Side-chain changes in a nanobody against an LSM domain protein

The target, an LSM domain protein from the Terrabacteria group: MKLWTYVDKNVRVILKNGKEFNGRVSGYDDEVANDNGEDCIYLDVGMELLYEFRESEIKSIEVLD

The starting binder, a nanobody (VHH): QVQLQESGGGLVQPGGSLRLSCAASGFTFNDYAMYWVRQAPEKGLEWVSTINGDGDKTYYKDSVKGRFTVSRDNAKNTLYLQMNSLKPEDAAQYYCAALFPIDGNRVLRRGQGTQVTVSS

Modelled complex:
Amino acid sequence: MKLWTYVDKNVRVILKNGKEFNGRVSGYDDEVANDNGEDCIYLDVGMELLYEFRESEIKSIEVLD
Amino acid sequence: QVQLQESGGGLVQPGGSLRLSCAASGFTFNDYAMYWVRQAPEKGLEWVSTINGDGDKTYYKDSVKGRFTVSRDNAKNTLYLQMNSLKPEDAAQYYCAALFPIDGNRVLRRGQGTQVTVSS
Repeated sequence: MKLWTYVDKNVRVILKNGKEFNGRVSGYDDEVANDNGEDCIYLDVGMELLYEFRESEIKSIEVLD
Repeated sequence: QVQLQESGGGLVQPGGSLRLSCAASGFTFNDYAMYWVRQAPEKGLEWVSTINGDGDKTYYKDSVKGRFTVSRDNAKNTLYLQMNSLKPEDAAQYYCAALFPIDGNRVLRRGQGTQVTVSS
């Protein structure tokens, strides 16, 4: 999954556990740049909350804009 | 009771230097990776740098590599960002942050921020 292609897009993220989150992808870390060893995105869901989702947790990403 | 307080911002000329500090309290500082993020008026929040809990692994956005140095002093619960060779595009509100669990998810919490202005 090419996570960096979603930066600055509004998306619906569907996790493998069934949870869904809507927001703007505000950032991307690759596995080399973070301590957890896998690619991740940061989702801005409003109210100054940024959720971190690791690639292994994500079932799908749907671009909404 | 988690508190993150940034300081050290200011007005600097292009090519100048600033050192930002972040005082942390209300959590076990050395157990958490720490982040610097920034926000310019016409852009969203942008990741700048990460340092692991022990302080021996550091990571940088490509555009700041070689100019910025992140460090931490775990005895003082303080995070630092040394910014050299500053450019106008580095002007932003800078925040320190850490990832905390909220409702089974990981959420980045940040402080109030400190303003960096680069003027010609």

The site lies mostly on the target's strands. It mixes hydrophobic and aromatic side chains (F21, Y42, L49, L50, Y51) with charged ones (K19, E52, R54), and nearby loops supply E31, A33 and E48. Numbering is sequential along each chain and follows no antibody scheme.

All structures and outcomes here come from computational prediction, not measurement. Each candidate is built on and compared with the template, the best design so far, and every change is in the binder.

1. Should I prioritize P101L with R109Y when choosing which binders to make? Yes, predicted binding rises, and this candidate becomes the template. Binder R109 has no steady contact, whereas Y109 lies against target E48 and L49. Position 101 has no lasting partner before or after. Binder W47 and R110 also gain backbone hydrogen bonds to target D29 and E48, respectively. The tyrosine is the visible newcomer, but either change could be responsible.

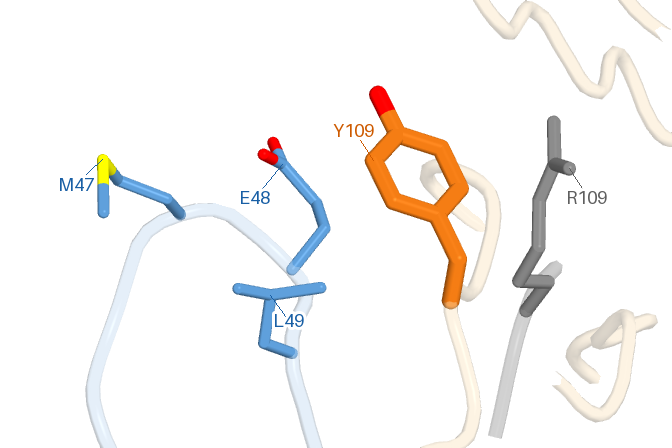
R109Y beside target M47, E48 and L49, with the old side chain gray, the new one orange and target residues blue. Only one of the repeated predictions is pictured each time, with dashes for its possible hydrogen bonds; a bond that most other predictions lack is treated as absent in the text.

2. Could V107I with L108K cost the binder some of its grip? Yes, the predicted grip loosens greatly, and the template stays. Binder V107 rests on target L49 and Y51, while binder L108 touches target Y42 and pairs its backbone with L50. The candidate cannot be placed reliably, so its contacts are unknown. A charged lysine may be poorly suited to this hydrophobic patch.

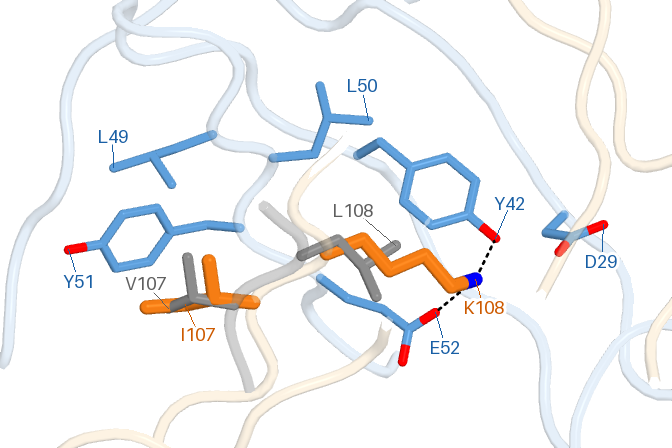
V107I and L108K near target Y42, L49, L50 and Y51.

3. If we swap in Y35V and N105D, does the binder hold on any differently? Yes, it is predicted to hold on better, and both changes enter the template. D105 keeps the asparagine's contact with target Y51 but trades contact with F21 for a salt bridge to K19. Binder Y35 only grazes target E52, and V35 has no steady partner. The new charge pair could help, but so could removing the bulky ring.

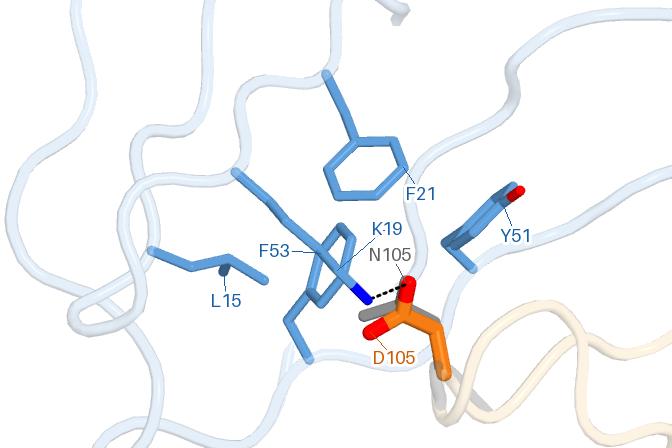
N105D near target K19, F21 and Y51.

4. Should D105N with V107M go into the affinity-maturation round? No, the pair is predicted to undermine binding and is set aside. N105 still touches target Y51 but lacks the aspartate's salt bridge to K19. M107 covers target L49 and Y51, as valine does. The cost may come from the lost charge pair or from putting a flexible methionine in place of a compact, strand-favoring valine.

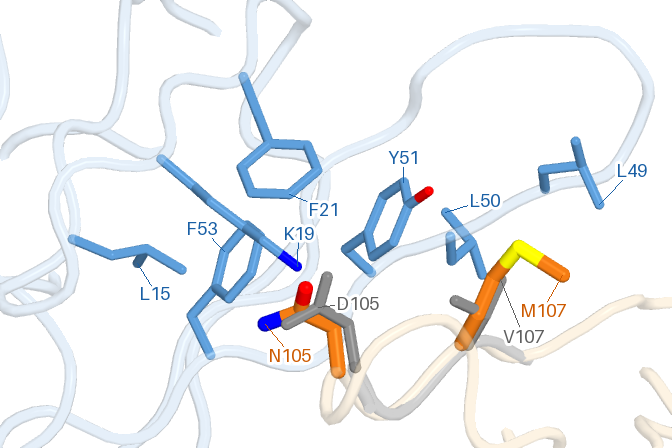
D105N and V107M near target K19, F21, L49 and Y51.

5. Could V107M with Y109R boost affinity for the target? No, predicted binding stays about level, and the template is kept. M107 again preserves valine's contacts. R109 stays against target L49 but loses the tyrosine's hydrogen bond and packing with E48. Both changes may be nearly neutral, or one may offset the other.

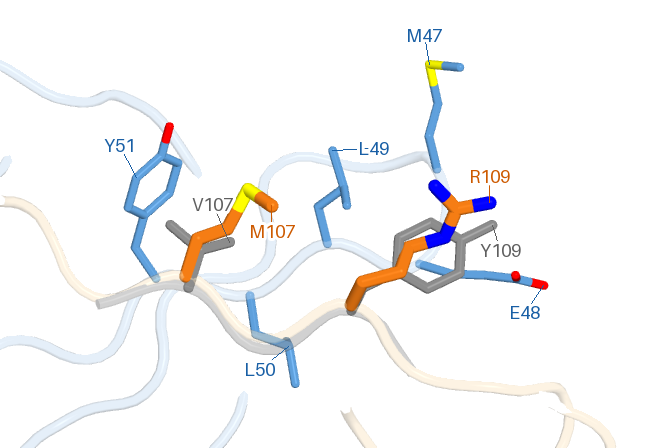
V107M and Y109R near target E48, L49 and Y51.

6. Should I prioritize T28P with L108A? No, deprioritize it, as predicted binding falls sharply. Position 28 makes no steady contact in either form. A108 keeps the backbone hydrogen bond to target L50 but no longer reaches Y42. Binder L45 also loses target Y42, and binder W47 loses its bond to target D29. This suggests that the leucine's bulk helps seat the neighboring framework, although the proline may do harm of its own.

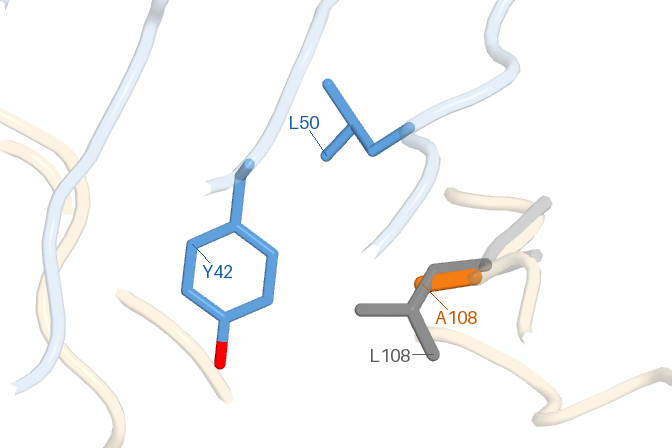
L108A near target Y42 and L50.

7. Could T50I with L108I cost the binder some grip? Yes, the modelled grip is far looser, so neither is kept. Binder I50 gains a contact with target A33 that threonine lacks here. I108 retains leucine's contact with target Y42 and its backbone bond to L50, and adds packing against L50. The contacts do not explain the loss.

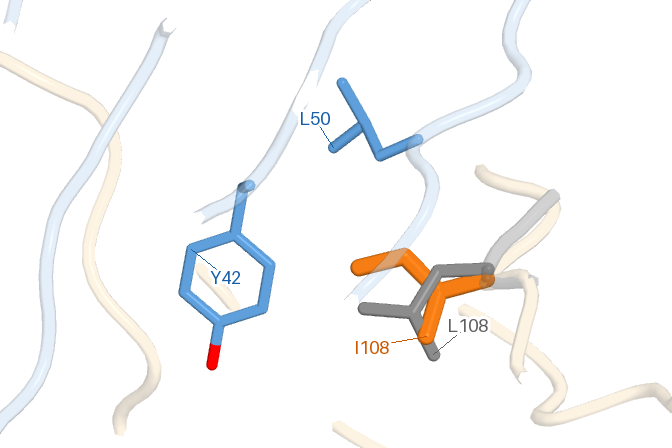
L108I near target Y42 and L50.

8. If we swap in D105G and L108I, does the binder hold on any differently? Yes, it is predicted to lose much of its hold, and the template stands. No dependable bound arrangement emerges. Glycine has no side chain to replace the aspartate's contacts with target K19 and Y51, and it may make the CDR3 loop more flexible. Isoleucine branches closer to the backbone than leucine and may fit less well beside target Y42.

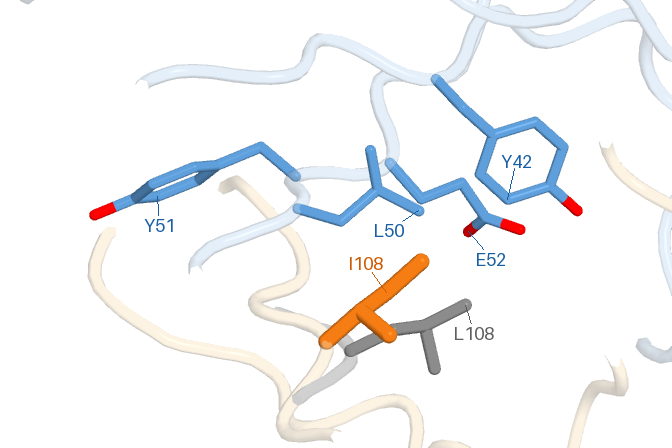
L108I near target Y42, L50, Y51 and E52.

9. Should D105N with Y109R go into the affinity-maturation round? Yes, the pair is predicted to boost binding and gives the new template. N105 gives up the salt bridge to target K19 and regains F21 alongside Y51. R109 lies against target E48 and L49, replacing the tyrosine's hydrogen bond to E48 with a salt bridge. Binder L45 gains packing on target S26, and binder E46 no longer sits near the like-charged target D29. Neither change gives a gain when paired with V107M, which hints that the methionine is a burden or that these two work best together.

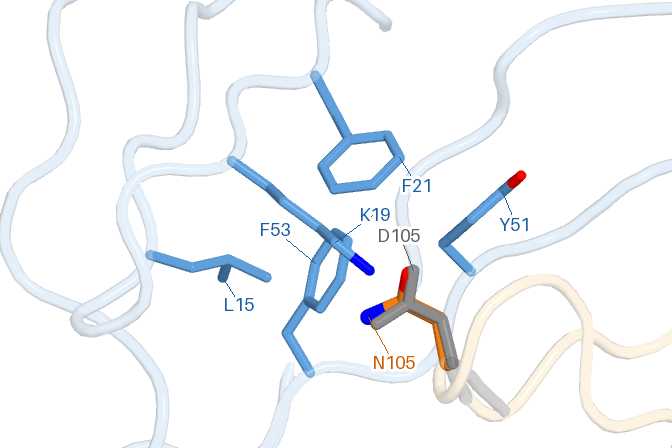
D105N near target K19, F21 and Y51.

10. Could I102P with R109Y boost affinity? No, the pair is expected to reduce binding and is dropped. Y109 keeps the packing on target E48 and L49 but exchanges the salt bridge for a hydrogen bond. Binder I102 just brushes target Y51, and P102 has no steady contact. Binder D103 also loses its salt bridge to target K19, perhaps because proline reshapes the loop. R109Y appears in candidate 1 as well, so that gain cannot safely be credited to tyrosine.

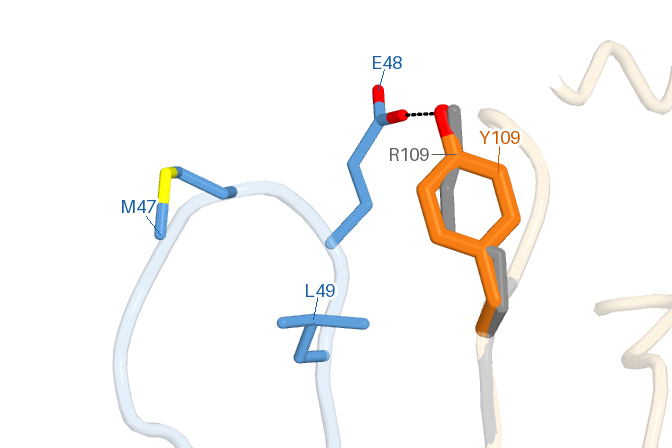
R109Y near target M47, E48 and L49.

11. Should I prioritize Y59D with L108I? No, predicted binding falls, so the template stays. Binder Y59 rests on target A33, whereas D59 brings a negative charge close to target D35, a plausible source of repulsion. Binder W47 loses its packing on target E31 and V32, and binder K61 loses its salt bridge to target E31. I108 keeps leucine's contacts, yet it is common to candidates 7, 8 and 11 and may share the blame.

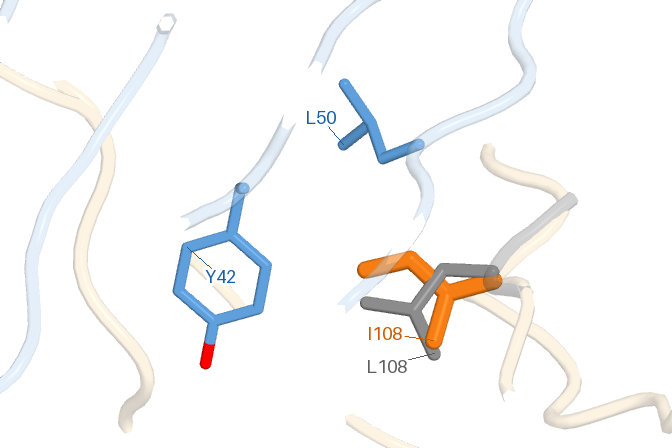
L108I beside target Y42 and L50.

12. Could R106L with L108F cost the binder some grip? Yes, the predicted grip weakens greatly, and both are left out. L106 keeps the backbone bond and packing with target E52 but cannot form the arginine's salt bridge to it. F108 reproduces leucine's contacts with target Y42 and L50. The lost charge pair may matter more than relief from the nearby positive charge of target R54, though the larger ring could also fit poorly.

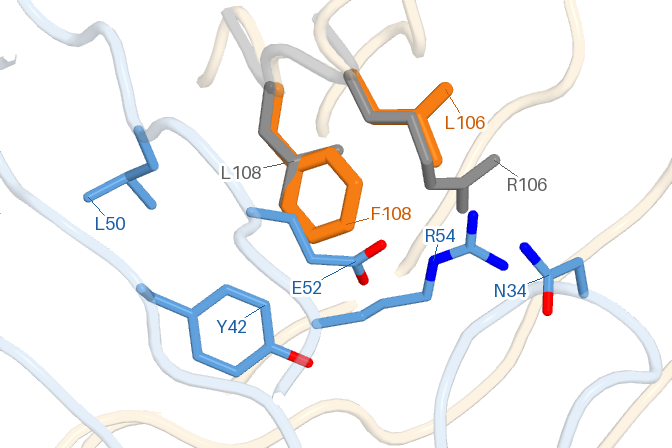
R106L and L108F near target Y42, L50, E52 and R54.

13. If we swap in N105P and R106Y, does the binder hold on any differently? Yes, its computed hold is much weaker, and the template is unchanged. P105 keeps target F21 and exchanges Y51 for L15 and F53. Y106 retains the backbone bond to target E52 and leans on R54, but the salt bridge is gone again. That loss, or proline's restriction of the backbone, may outweigh the new hydrophobic contacts.

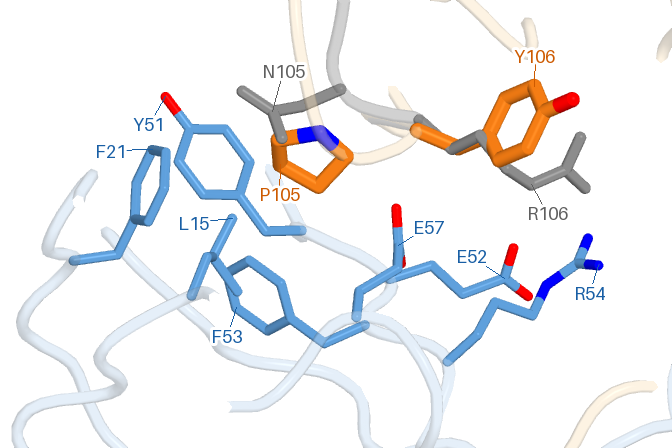
N105P and R106Y near target L15, F21, E52, F53 and R54.

14. Should N105I with L108A go into the affinity-maturation round? No, the pair is predicted to undermine binding severely. I105 adds target F53 to the asparagine's partners, F21 and Y51, while A108 again loses target Y42. The binder shifts, and its L45 leaves target S26 and Y42 and forms a backbone hydrogen bond to R24. As in candidate 6, a smaller residue at 108 accompanies disturbed framework contacts, suggesting that leucine supports them.

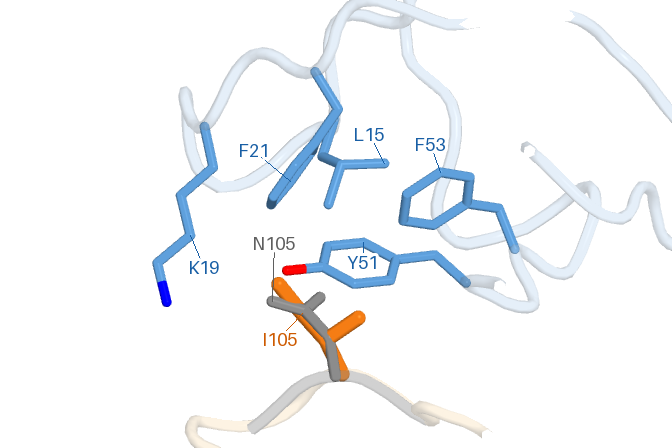
N105I near target F21, Y51 and F53.

15. Could D103M with R109K boost affinity? No, binding is expected to stay about level, so the template remains. M103 loses the aspartate's salt bridge to target K19 but keeps the backbone hydrogen bond. K109 preserves the arginine's packing and its salt bridge to target E48, and adds a hydrogen bond to the backbone of target M47. Unless the effects cancel, lysine is a fair substitute and the charge at 103 is dispensable.

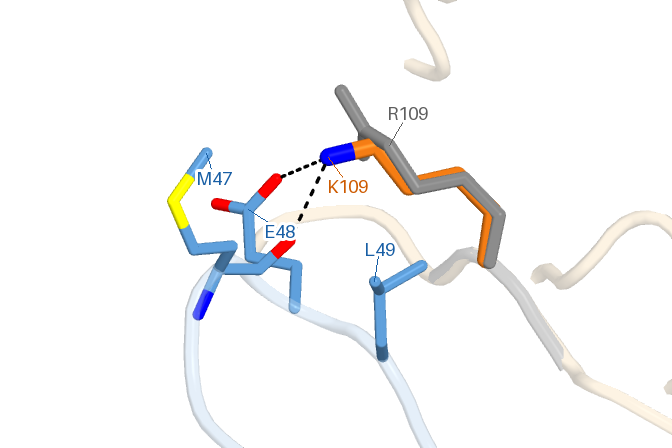
R109K near target M47, E48 and L49.

16. Should I prioritize N105D with R106L? No, deprioritize it, as predicted binding drops steeply. The candidate has no trustworthy placement from which to read contacts. In the template, N105 touches target F21 and Y51, and binder R106 forms a salt bridge with target E52. Since N105D is part of a gain in candidate 3, losing the arginine is the likelier cause.

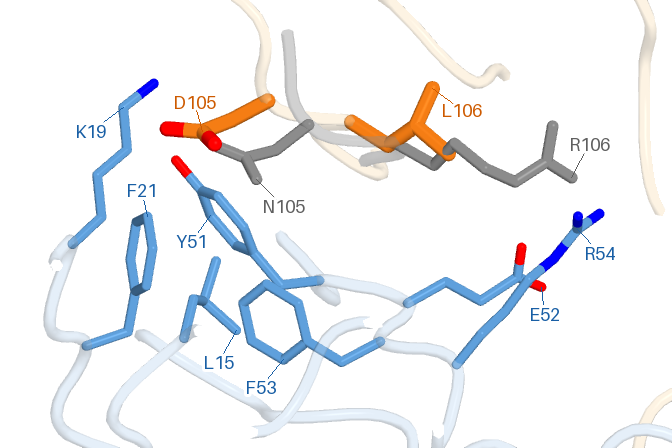
N105D and R106L, laid onto the template's pose, near target K19, F21, Y51, E52 and R54.

The best design overall is candidate 9: QVQLQESGGGLVQPGGSLRLSCAASGFTFNDYAMVWVRQAPEKGLEWVSTINGDGDKTYYKDSVKGRFTVSRDNAKNTLYLQMNSLKPEDAAQYYCAALFLIDGNRVLRRGQGTQVTVSS

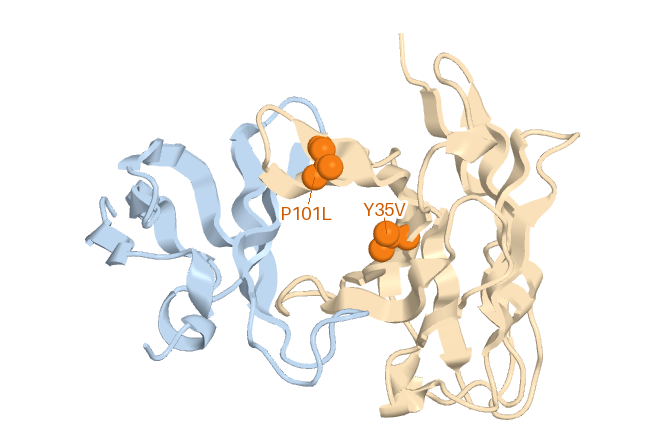
The whole final complex, with the target pale blue, the binder pale orange and side chains that differ from the start as orange spheres.

This design ranks far above the start in predicted binding, and its modelled interface is moderately confident. Because positions 105 and 109 return to their starting residues, it differs only by Y35V and P101L. Neither residue makes a steady target contact, so their effect is presumably indirect, perhaps through the way CDR3 sits against the rest of the nanobody.

The predictions favor a binder that runs along the target like an added strand, with the backbones of its residues 106, 108 and 110 bonded to target E52, L50 and E48. They favor arginine at 106 to pair with target E52, compact valine at 107 over target L49 and Y51, and leucine at 108 against target Y42. At 109, arginine or lysine suits target E48, and at 105 a small polar residue, asparagine or aspartate, suits the area around target Y51. Outside CDR3, the favored design sets hydrophobic L45 on target Y42 and L50, aromatic W47 and Y59 on the target loop around A33, and positive K61 beside target E31.

The predictions disfavor replacing binder L108, even with isoleucine, removing the charge at 106, or putting an acid at 59. Every candidate carries two changes, so these preferences are inferred, and they are firmest at 106 and 108, where losses recur with different partners.